# Learning binder design on UreE

A phenylalanine in a loop near the C-terminus of the target, urease accessory protein UreE from Alicyclobacillus, offers an aromatic ring around which the helices of a 94-residue minibinder gather. All structures and binding outcomes here are computer predictions, not measurements.

Target sequence: MKVTAIVGRETDFPNHQCDELRLESDDLARRVFRKRTAAGRELKVSLPRNTILRPGDVLLEDGGVIVVVRVEPEWVLAIYPASFEQIAQVGHQLGNRHIPIQIYENEILVAYHPLLESLFQGMDIECARVLRTLEQPFLHIFAPHMH

Starting binder: GLEEFLEEFRRKLEEFVEKMAKKQGLTEEEYERVRKAAERYYKAVAKKIREMGLDDLSLEFLAKQYLPKSDRAEEDGPEEFVEDLEDRIEAIEQ

The two are predicted to dock like this:
Amino acid sequence: MKVTAIVGRETDFPNHQCDELRLESDDLARRVFRKRTAAGRELKVSLPRNTILRPGDVLLEDGGVIVVVRVEPEWVLAIYPASFEQIAQVGHQLGNRHIPIQIYENEILVAYHPLLESLFQGMDIECARVLRTLEQPFLHIFAPHMH
Amino acid sequence: GLEEFLEEFRRKLEEFVEKMAKKQGLTEEEYERVRKAAERYYKAVAKKIREMGLDDLSLEFLAKQYLPKSDRAEEDGPEEFVEDLEDRIEAIEQ
Repeated sequence: MKVTAIVGRETDFPNHQCDELRLESDDLARRVFRKRTAAGRELKVSLPRNTILRPGDVLLEDGGVIVVVRVEPEWVLAIYPASFEQIAQVGHQLGNRHIPIQIYENEILVAYHPLLESLFQGMDIECARVLRTLEQPFLHIFAPHMH
Repeated sequence: GLEEFLEEFRRKLEEFVEKMAKKQGLTEEEYERVRKAAERYYKAVAKKIREMGLDDLSLEFLAKQYLPKSDRAEEDGPEEFVEDLEDRIEAIEQ
């Protein structure tokens, strides 16, 4: 089944049955791929350039069934700076390395790596390996959306 | 170091292409397109990385982000793989 556009949001189809396309967060930025849904539908996805998928996006509607994007949980390093100084230290360390992050009100997330955990622990910056369901990918500096 | 990283990056990318070719039974024409796209991708990545002065930790993150995951060799078709790499090359070269 060929998919060339996002056809809506899950909330647009309240009476449809849901089949799931289960993606890792890194896959949200892929516009050209093949994948089977939970119900076994094979999708050939070719979306416009610079399309980023979101959880809840609907890729297909057929006969009272929708195919909805879902994101698999993944391990991240959650970082909890306690001061302006620690925020700057985290930003400096990760920025110098071009490591993408996600910034939220009470935490900074980065893809998990034990050396990053050790780095911040050695700087007395609180961090923990945690399981998160991300709503957006970590976009590296070479990705189309990092300019 | 950097050159050891680049050699390992290239080797893993070539290994991915060979796995795709074997598992999907690529035609000679499909194989050549995939191989050439992978070679162009490696050259773009290598050129960019040599400019950046990255440490070992940065290189490990880059490898995680930019090497194709091994299970995708059976999942993505050759056309999808080539087009994805061309998008990545374009982004690297901007």

That ring, target Phe142, meets binder Lys48, Leu62, Tyr66 and Ile92. Binder Leu57 and Phe61 cover a patch around target Leu116, while acidic binder residues face target Arg30, Arg31, Lys35 and Arg49. Each mutant is made from, and compared with, the reference: the best binder so far.

## Leu54Glu and Glu75Lys

Q: What happens when the binder takes Leu54Glu and Glu75Lys together?

A: Predicted affinity decreases sharply. Loop position 54 only grazes target Arg97 and His98 with either side chain. In helix 4, Glu75 forms a salt bridge with target Lys35, whereas lysine puts positive charge beside positive charge. Repulsion is a likely contributor, although the substitutions are not tested separately.

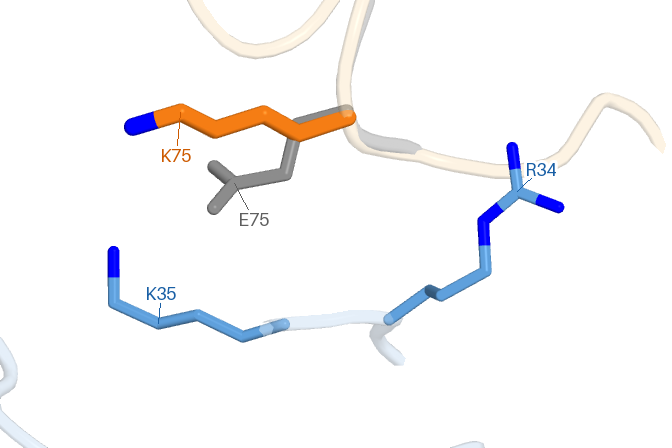
Glu75Lys, with the old side chain gray, the new one orange, and target Arg34 and Lys35 blue. Only one of the repeated predictions is pictured each time, with dashes for its possible hydrogen bonds; the text counts only contacts that most of the models share.

## Glu80Arg

Q: How does Glu80Arg fare in binder helix 5?

A: It is inferior by the score. Glutamate lies against target Val32, Phe33 and Arg34, but arginine gives up the Arg34 contact. Binder Asp76 also loses its hydrogen bond to that residue's backbone, and binder Arg72 and Glu83 lose salt bridges. A positive side chain probably suits this basic neighbourhood poorly.

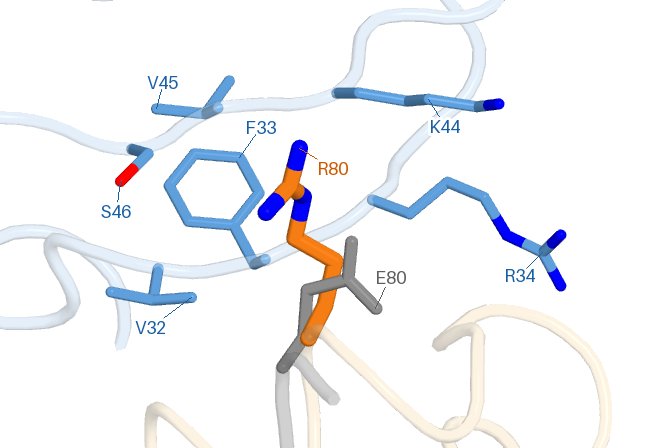
Glu80Arg beside target Val32, Phe33, Arg34 and Lys44.

## Glu75Met

Q: What does Glu75Met, which removes a binder charge, do?

A: It is predicted to destabilize the complex. Methionine touches target Lys35 but cannot replace glutamate's salt bridge, and the bridge from binder Arg72 to target Asp27 also disappears. Nonpolar contact seems a poor exchange for charge pairing here.

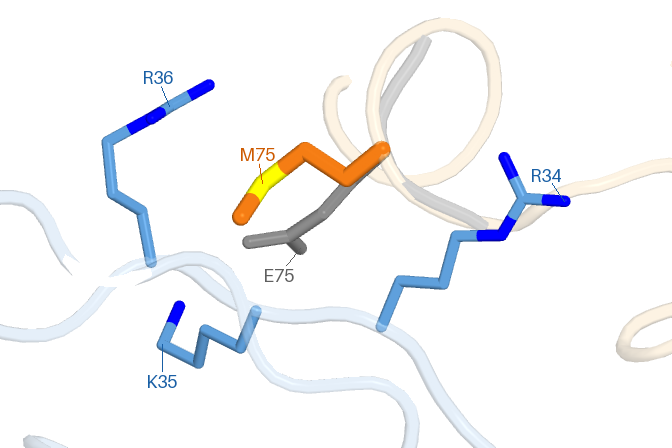
Glu75Met with target Arg34, Lys35 and Arg36.

## Gln65Asp

Q: What follows from Gln65Asp in binder helix 3?

A: Predicted affinity is essentially unchanged. Glutamine and aspartate both rest against target His140, which may explain the tolerance. The starting binder remains the reference.

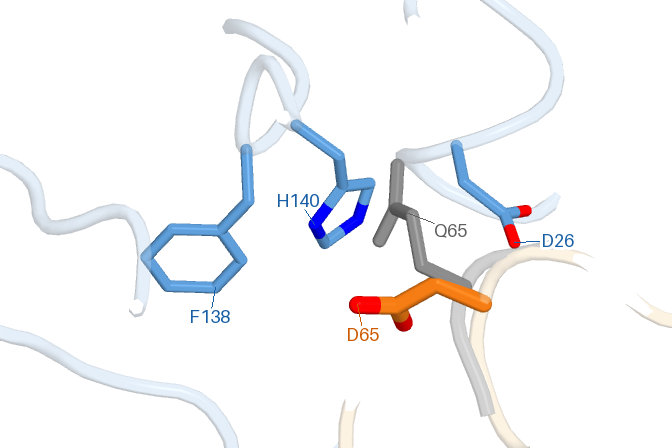
Gln65Asp near target Asp26, Phe138 and His140.

## Arg72Tyr

Q: How does the complex respond to Arg72Tyr in binder helix 4?

A: Predicted affinity increases, and this mutant becomes the reference. Arginine pairs with target Asp27 but holds its positive charge close to target Arg30. Tyrosine hydrogen-bonds to Asp27 and lies against both residues, so it plausibly keeps useful contact while relieving repulsion. New salt bridges also join binder Lys69 to target Asp27 and binder Asp84 to target Arg30.

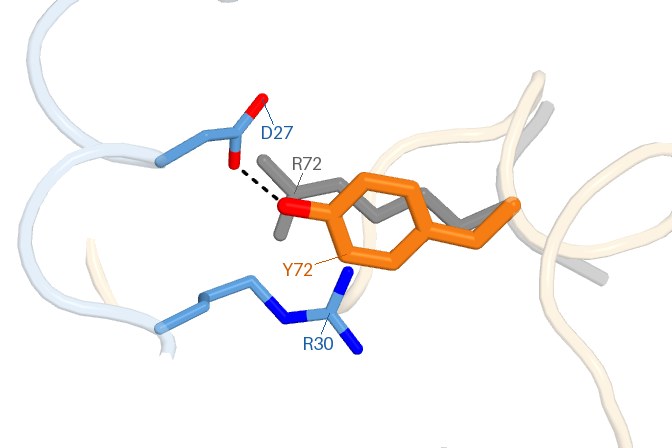
Arg72Tyr with target Asp27 and Arg30.

## Glu80Leu

Q: What is the effect of the hydrophobic substitution Glu80Leu?

A: The mutant is far inferior by the score. Leucine keeps glutamate's contact with target Val32 but loses Phe33. Nearby, binder Glu75 rearranges its bonds, and binder Asp76 loses its hydrogen bond to the backbone of target Arg34. The same loss accompanies Glu80Arg, suggesting that Glu80 helps seat the neighbouring loop.

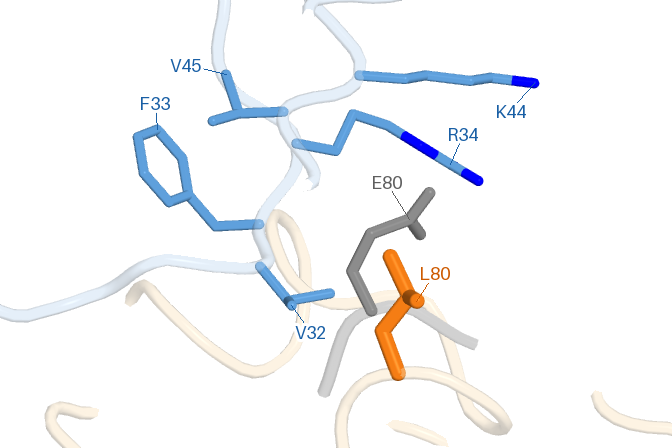
Glu80Leu alongside target Val32, Phe33 and Arg34.

## Gln65Arg and Tyr72Arg

Q: Where does combining Gln65Arg with Tyr72Arg lead?

A: Predicted affinity decreases. Binder position 65 shifts from target His140 to Phe138. Restored Arg72 bridges to target Asp27 but again sits near Arg30, and binder Lys69 loses its own bridge to Asp27. Undoing the earlier gain could suffice to explain this, so the effect of Arg65 is uncertain.

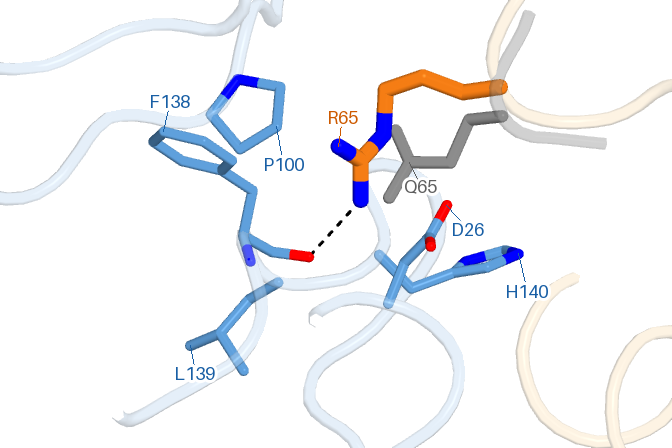
Gln65Arg among target Asp26, Phe138 and His140.

## Tyr72Arg and Asp76Ala

Q: What if Tyr72Arg comes with Asp76Ala instead?

A: The pair is predicted to destabilize the complex greatly. Binder Asp76, in a loop, pairs with target Arg30 and hydrogen-bonds to the Arg34 backbone; alanine does neither. Arg72 bridges to target Glu24 and Asp27 but crowds Arg30 with like charge, while binder Lys69 loses salt bridges. The drop exceeds that of the previous mutant, hinting that Asp76 matters without isolating it.

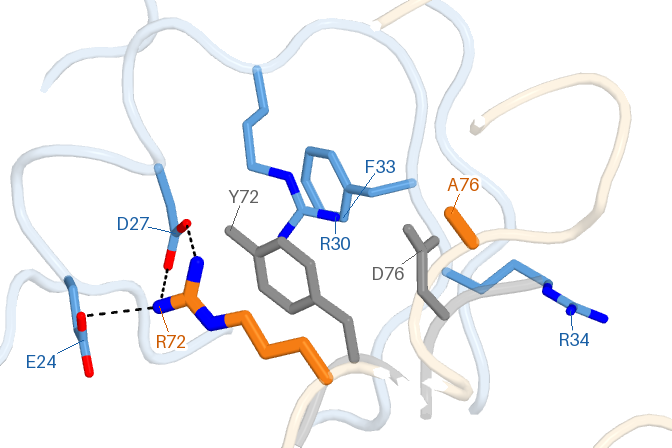
Tyr72Arg and Asp76Ala with target Glu24, Asp27, Arg30 and Arg34.

## Tyr72His and Glu90Trp

Q: How do Tyr72His and Glu90Trp compare with the reference?

A: Together they are inferior by the score. Histidine stays against target Arg30 but lacks tyrosine's hydrogen bond to Asp27. In binder helix 5, tryptophan trades the salt bridge to target Arg49 for glancing contact with Arg49 and Pro144. Either loss could contribute.

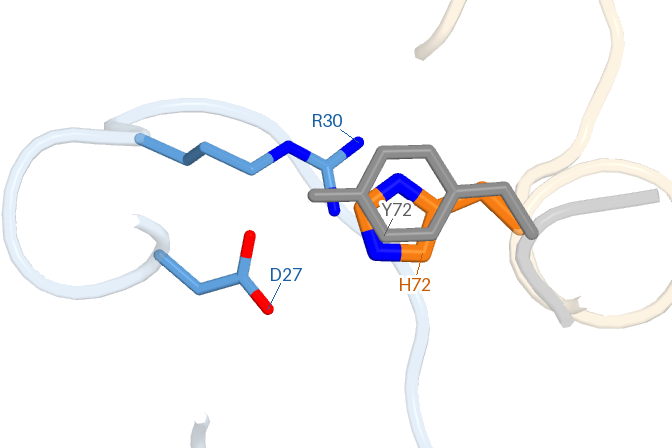
Tyr72His beside target Asp27 and Arg30.

## Glu90Ser

Q: What does Glu90Ser do on its own?

A: It decreases predicted affinity. Short, neutral serine makes no lasting contact where glutamate reaches target Arg49. Target Arg34 gains a salt bridge with binder Glu80 but loses hydrogen bonds with binder Gln24 and Glu75. The Arg49 pairing appears worth keeping.

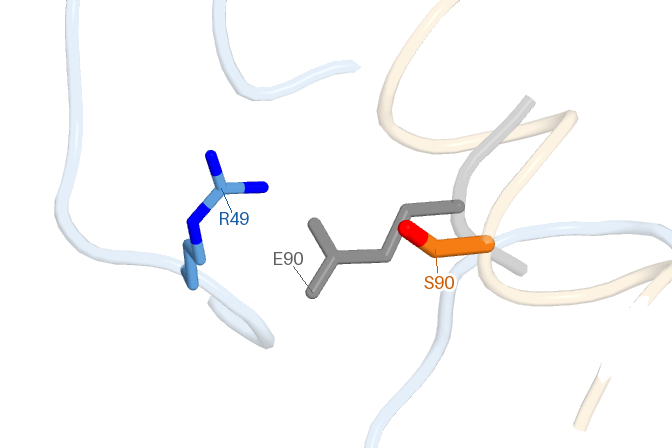
Glu90Ser and target Arg49.

## Lys64Trp and Asp87Trp

Q: What comes of adding large rings through Lys64Trp and Asp87Trp?

A: The complex is predicted to be destabilized. Binder Lys64 only brushes target Ala111 and Tyr112, whereas Trp64 settles against Ala111 and His113. Binder Trp87 covers target Arg31, Arg49 and Pro144 but forfeits aspartate's salt bridges to those arginines. Binder Tyr66, Lys69 and Glu83 lose polar contacts too. The added packing apparently fails to compensate, though neither substitution can be singled out.

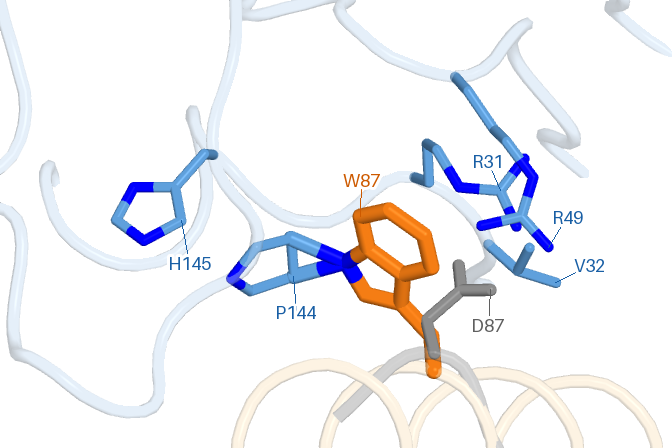
Asp87Trp near target Arg31, Arg49 and Pro144.

## Glu75Tyr

Q: How does the aromatic substitution Glu75Tyr turn out?

A: Predicted affinity decreases steeply. In the reference, binder Glu75 bridges to target Lys35 and uses its backbone to hydrogen-bond to Arg34. Tyrosine merely skims target Arg30, Val32 and Arg34. Neighbouring binder residues find new contacts, and binder Tyr66 parts from target Phe142, suggesting a disturbance that spreads across the interface.

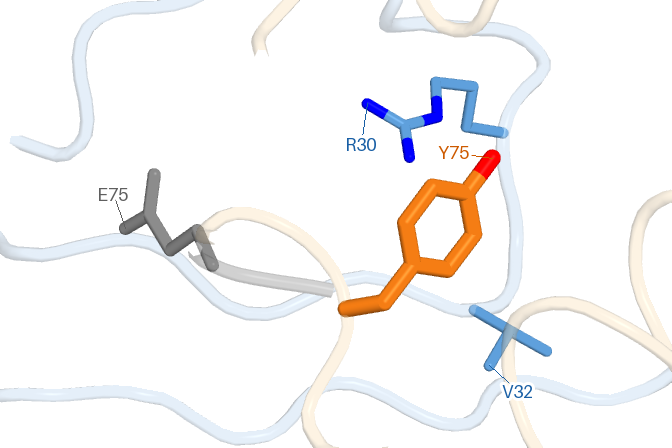
Glu75Tyr with target Arg30 and Val32, the old binder superimposed on the new pose.

## Tyr72Gly

Q: What happens when Tyr72Gly removes the side chain?

A: By the score, glycine is inferior. The contacts with target Asp27 and Arg30 vanish, as does the bridge from binder Glu83 to target Arg31. Because glycine is also uncharged, tyrosine probably offers more than relief from repulsion: its ring and hydroxyl seem to count.

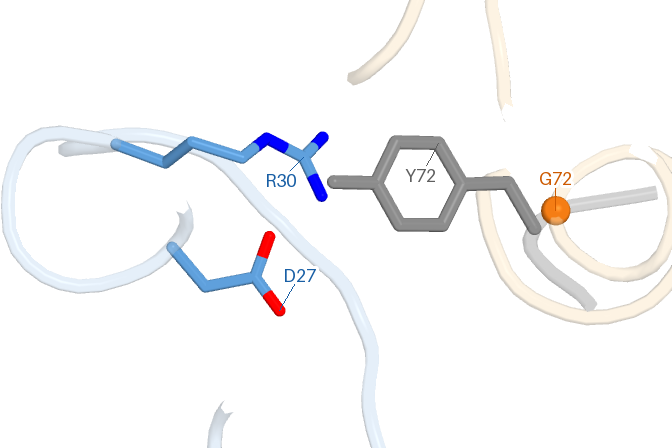
Tyr72Gly opposite target Asp27 and Arg30.

## Glu75Asp and Glu83Tyr

Q: What results from pairing Glu75Asp with Glu83Tyr?

A: There is a decrease in predicted affinity. Binder Asp75 retains the bridge to target Lys35 but loses the backbone hydrogen bond to Arg34. In helix 5, Tyr83 still touches target Val32 but gives up the bridge to Arg31, and binder Asp87 loses its bridge to target Arg49. The cost cannot be divided between the substitutions.

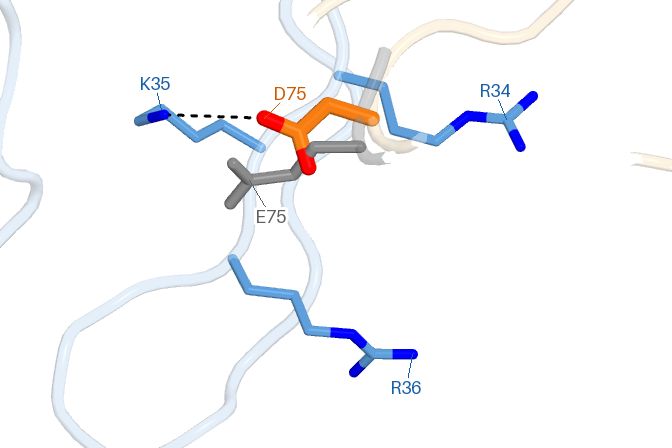
Glu75Asp beside target Arg34, Lys35 and Arg36.

## Ser58Gly and Asp84Leu

Q: How does the binder fare with Ser58Gly and Asp84Leu?

A: The pair is predicted to stabilize the complex, and both substitutions enter the reference. In helix 3, glycine drops serine's hydrogen bond to the backbone of target Arg97, while binder Leu54 now rests on that arginine. In helix 5, Leu84 replaces a salt bridge to target Arg30 with packing. Binder Glu80 gains a bridge to target Arg34, and binder Ala91 meets target Phe142. Improved fit may outweigh the lost polar bonds, but neither substitution earns the credit alone.

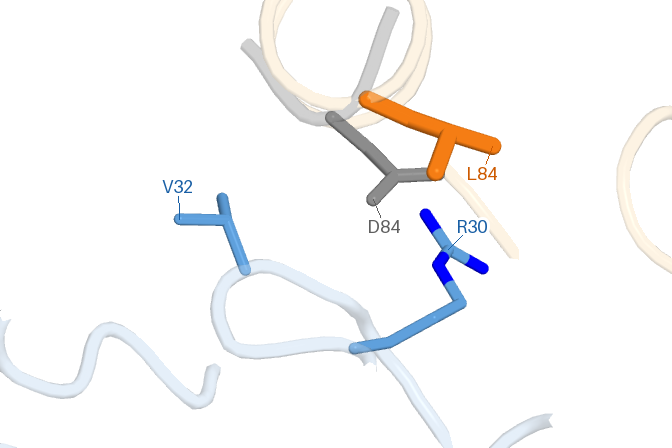
Asp84Leu with target Arg30 and Val32.

## The binder with Ser58Gly, Arg72Tyr and Asp84Leu

The best design overall carries these three substitutions and is superior to the start by the score, with a confidently predicted interface.

Final binder: GLEEFLEEFRRKLEEFVEKMAKKQGLTEEEYERVRKAAERYYKAVAKKIREMGLDDLGLEFLAKQYLPKSDYAEEDGPEEFVELLEDRIEAIEQ

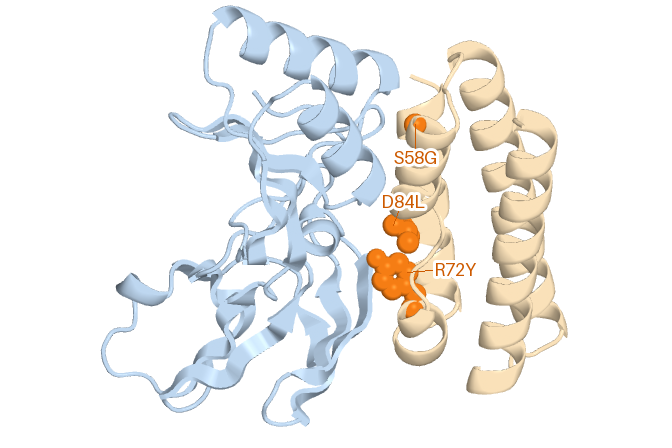
The final complex, with the target pale blue, the binder pale orange, and side chains that differ from the start as orange spheres.

## What UreE wants from a binder

The favored models keep nonpolar contact from binder Leu57 and Phe61 around target Ile99, Leu115 and Leu116, and from binder Tyr66, Ala91 and Ile92 around target Phe142, although no mutant tests these binder positions.

Near target Asp27 and Arg30, the predictions favor a neutral, hydrogen-bonding tyrosine at binder position 72 over arginine or glycine. They also favor Leu84 and Gly58 as a pair, while position 65 tolerates aspartate.

Along the target's basic surface, they favor glutamate at binder positions 75, 80 and 90. Paired substitutions give weaker support for keeping Asp76, Glu83 and Asp87. The predictions argue against reversing these charges, trimming them away, or exchanging them for hydrophobic bulk.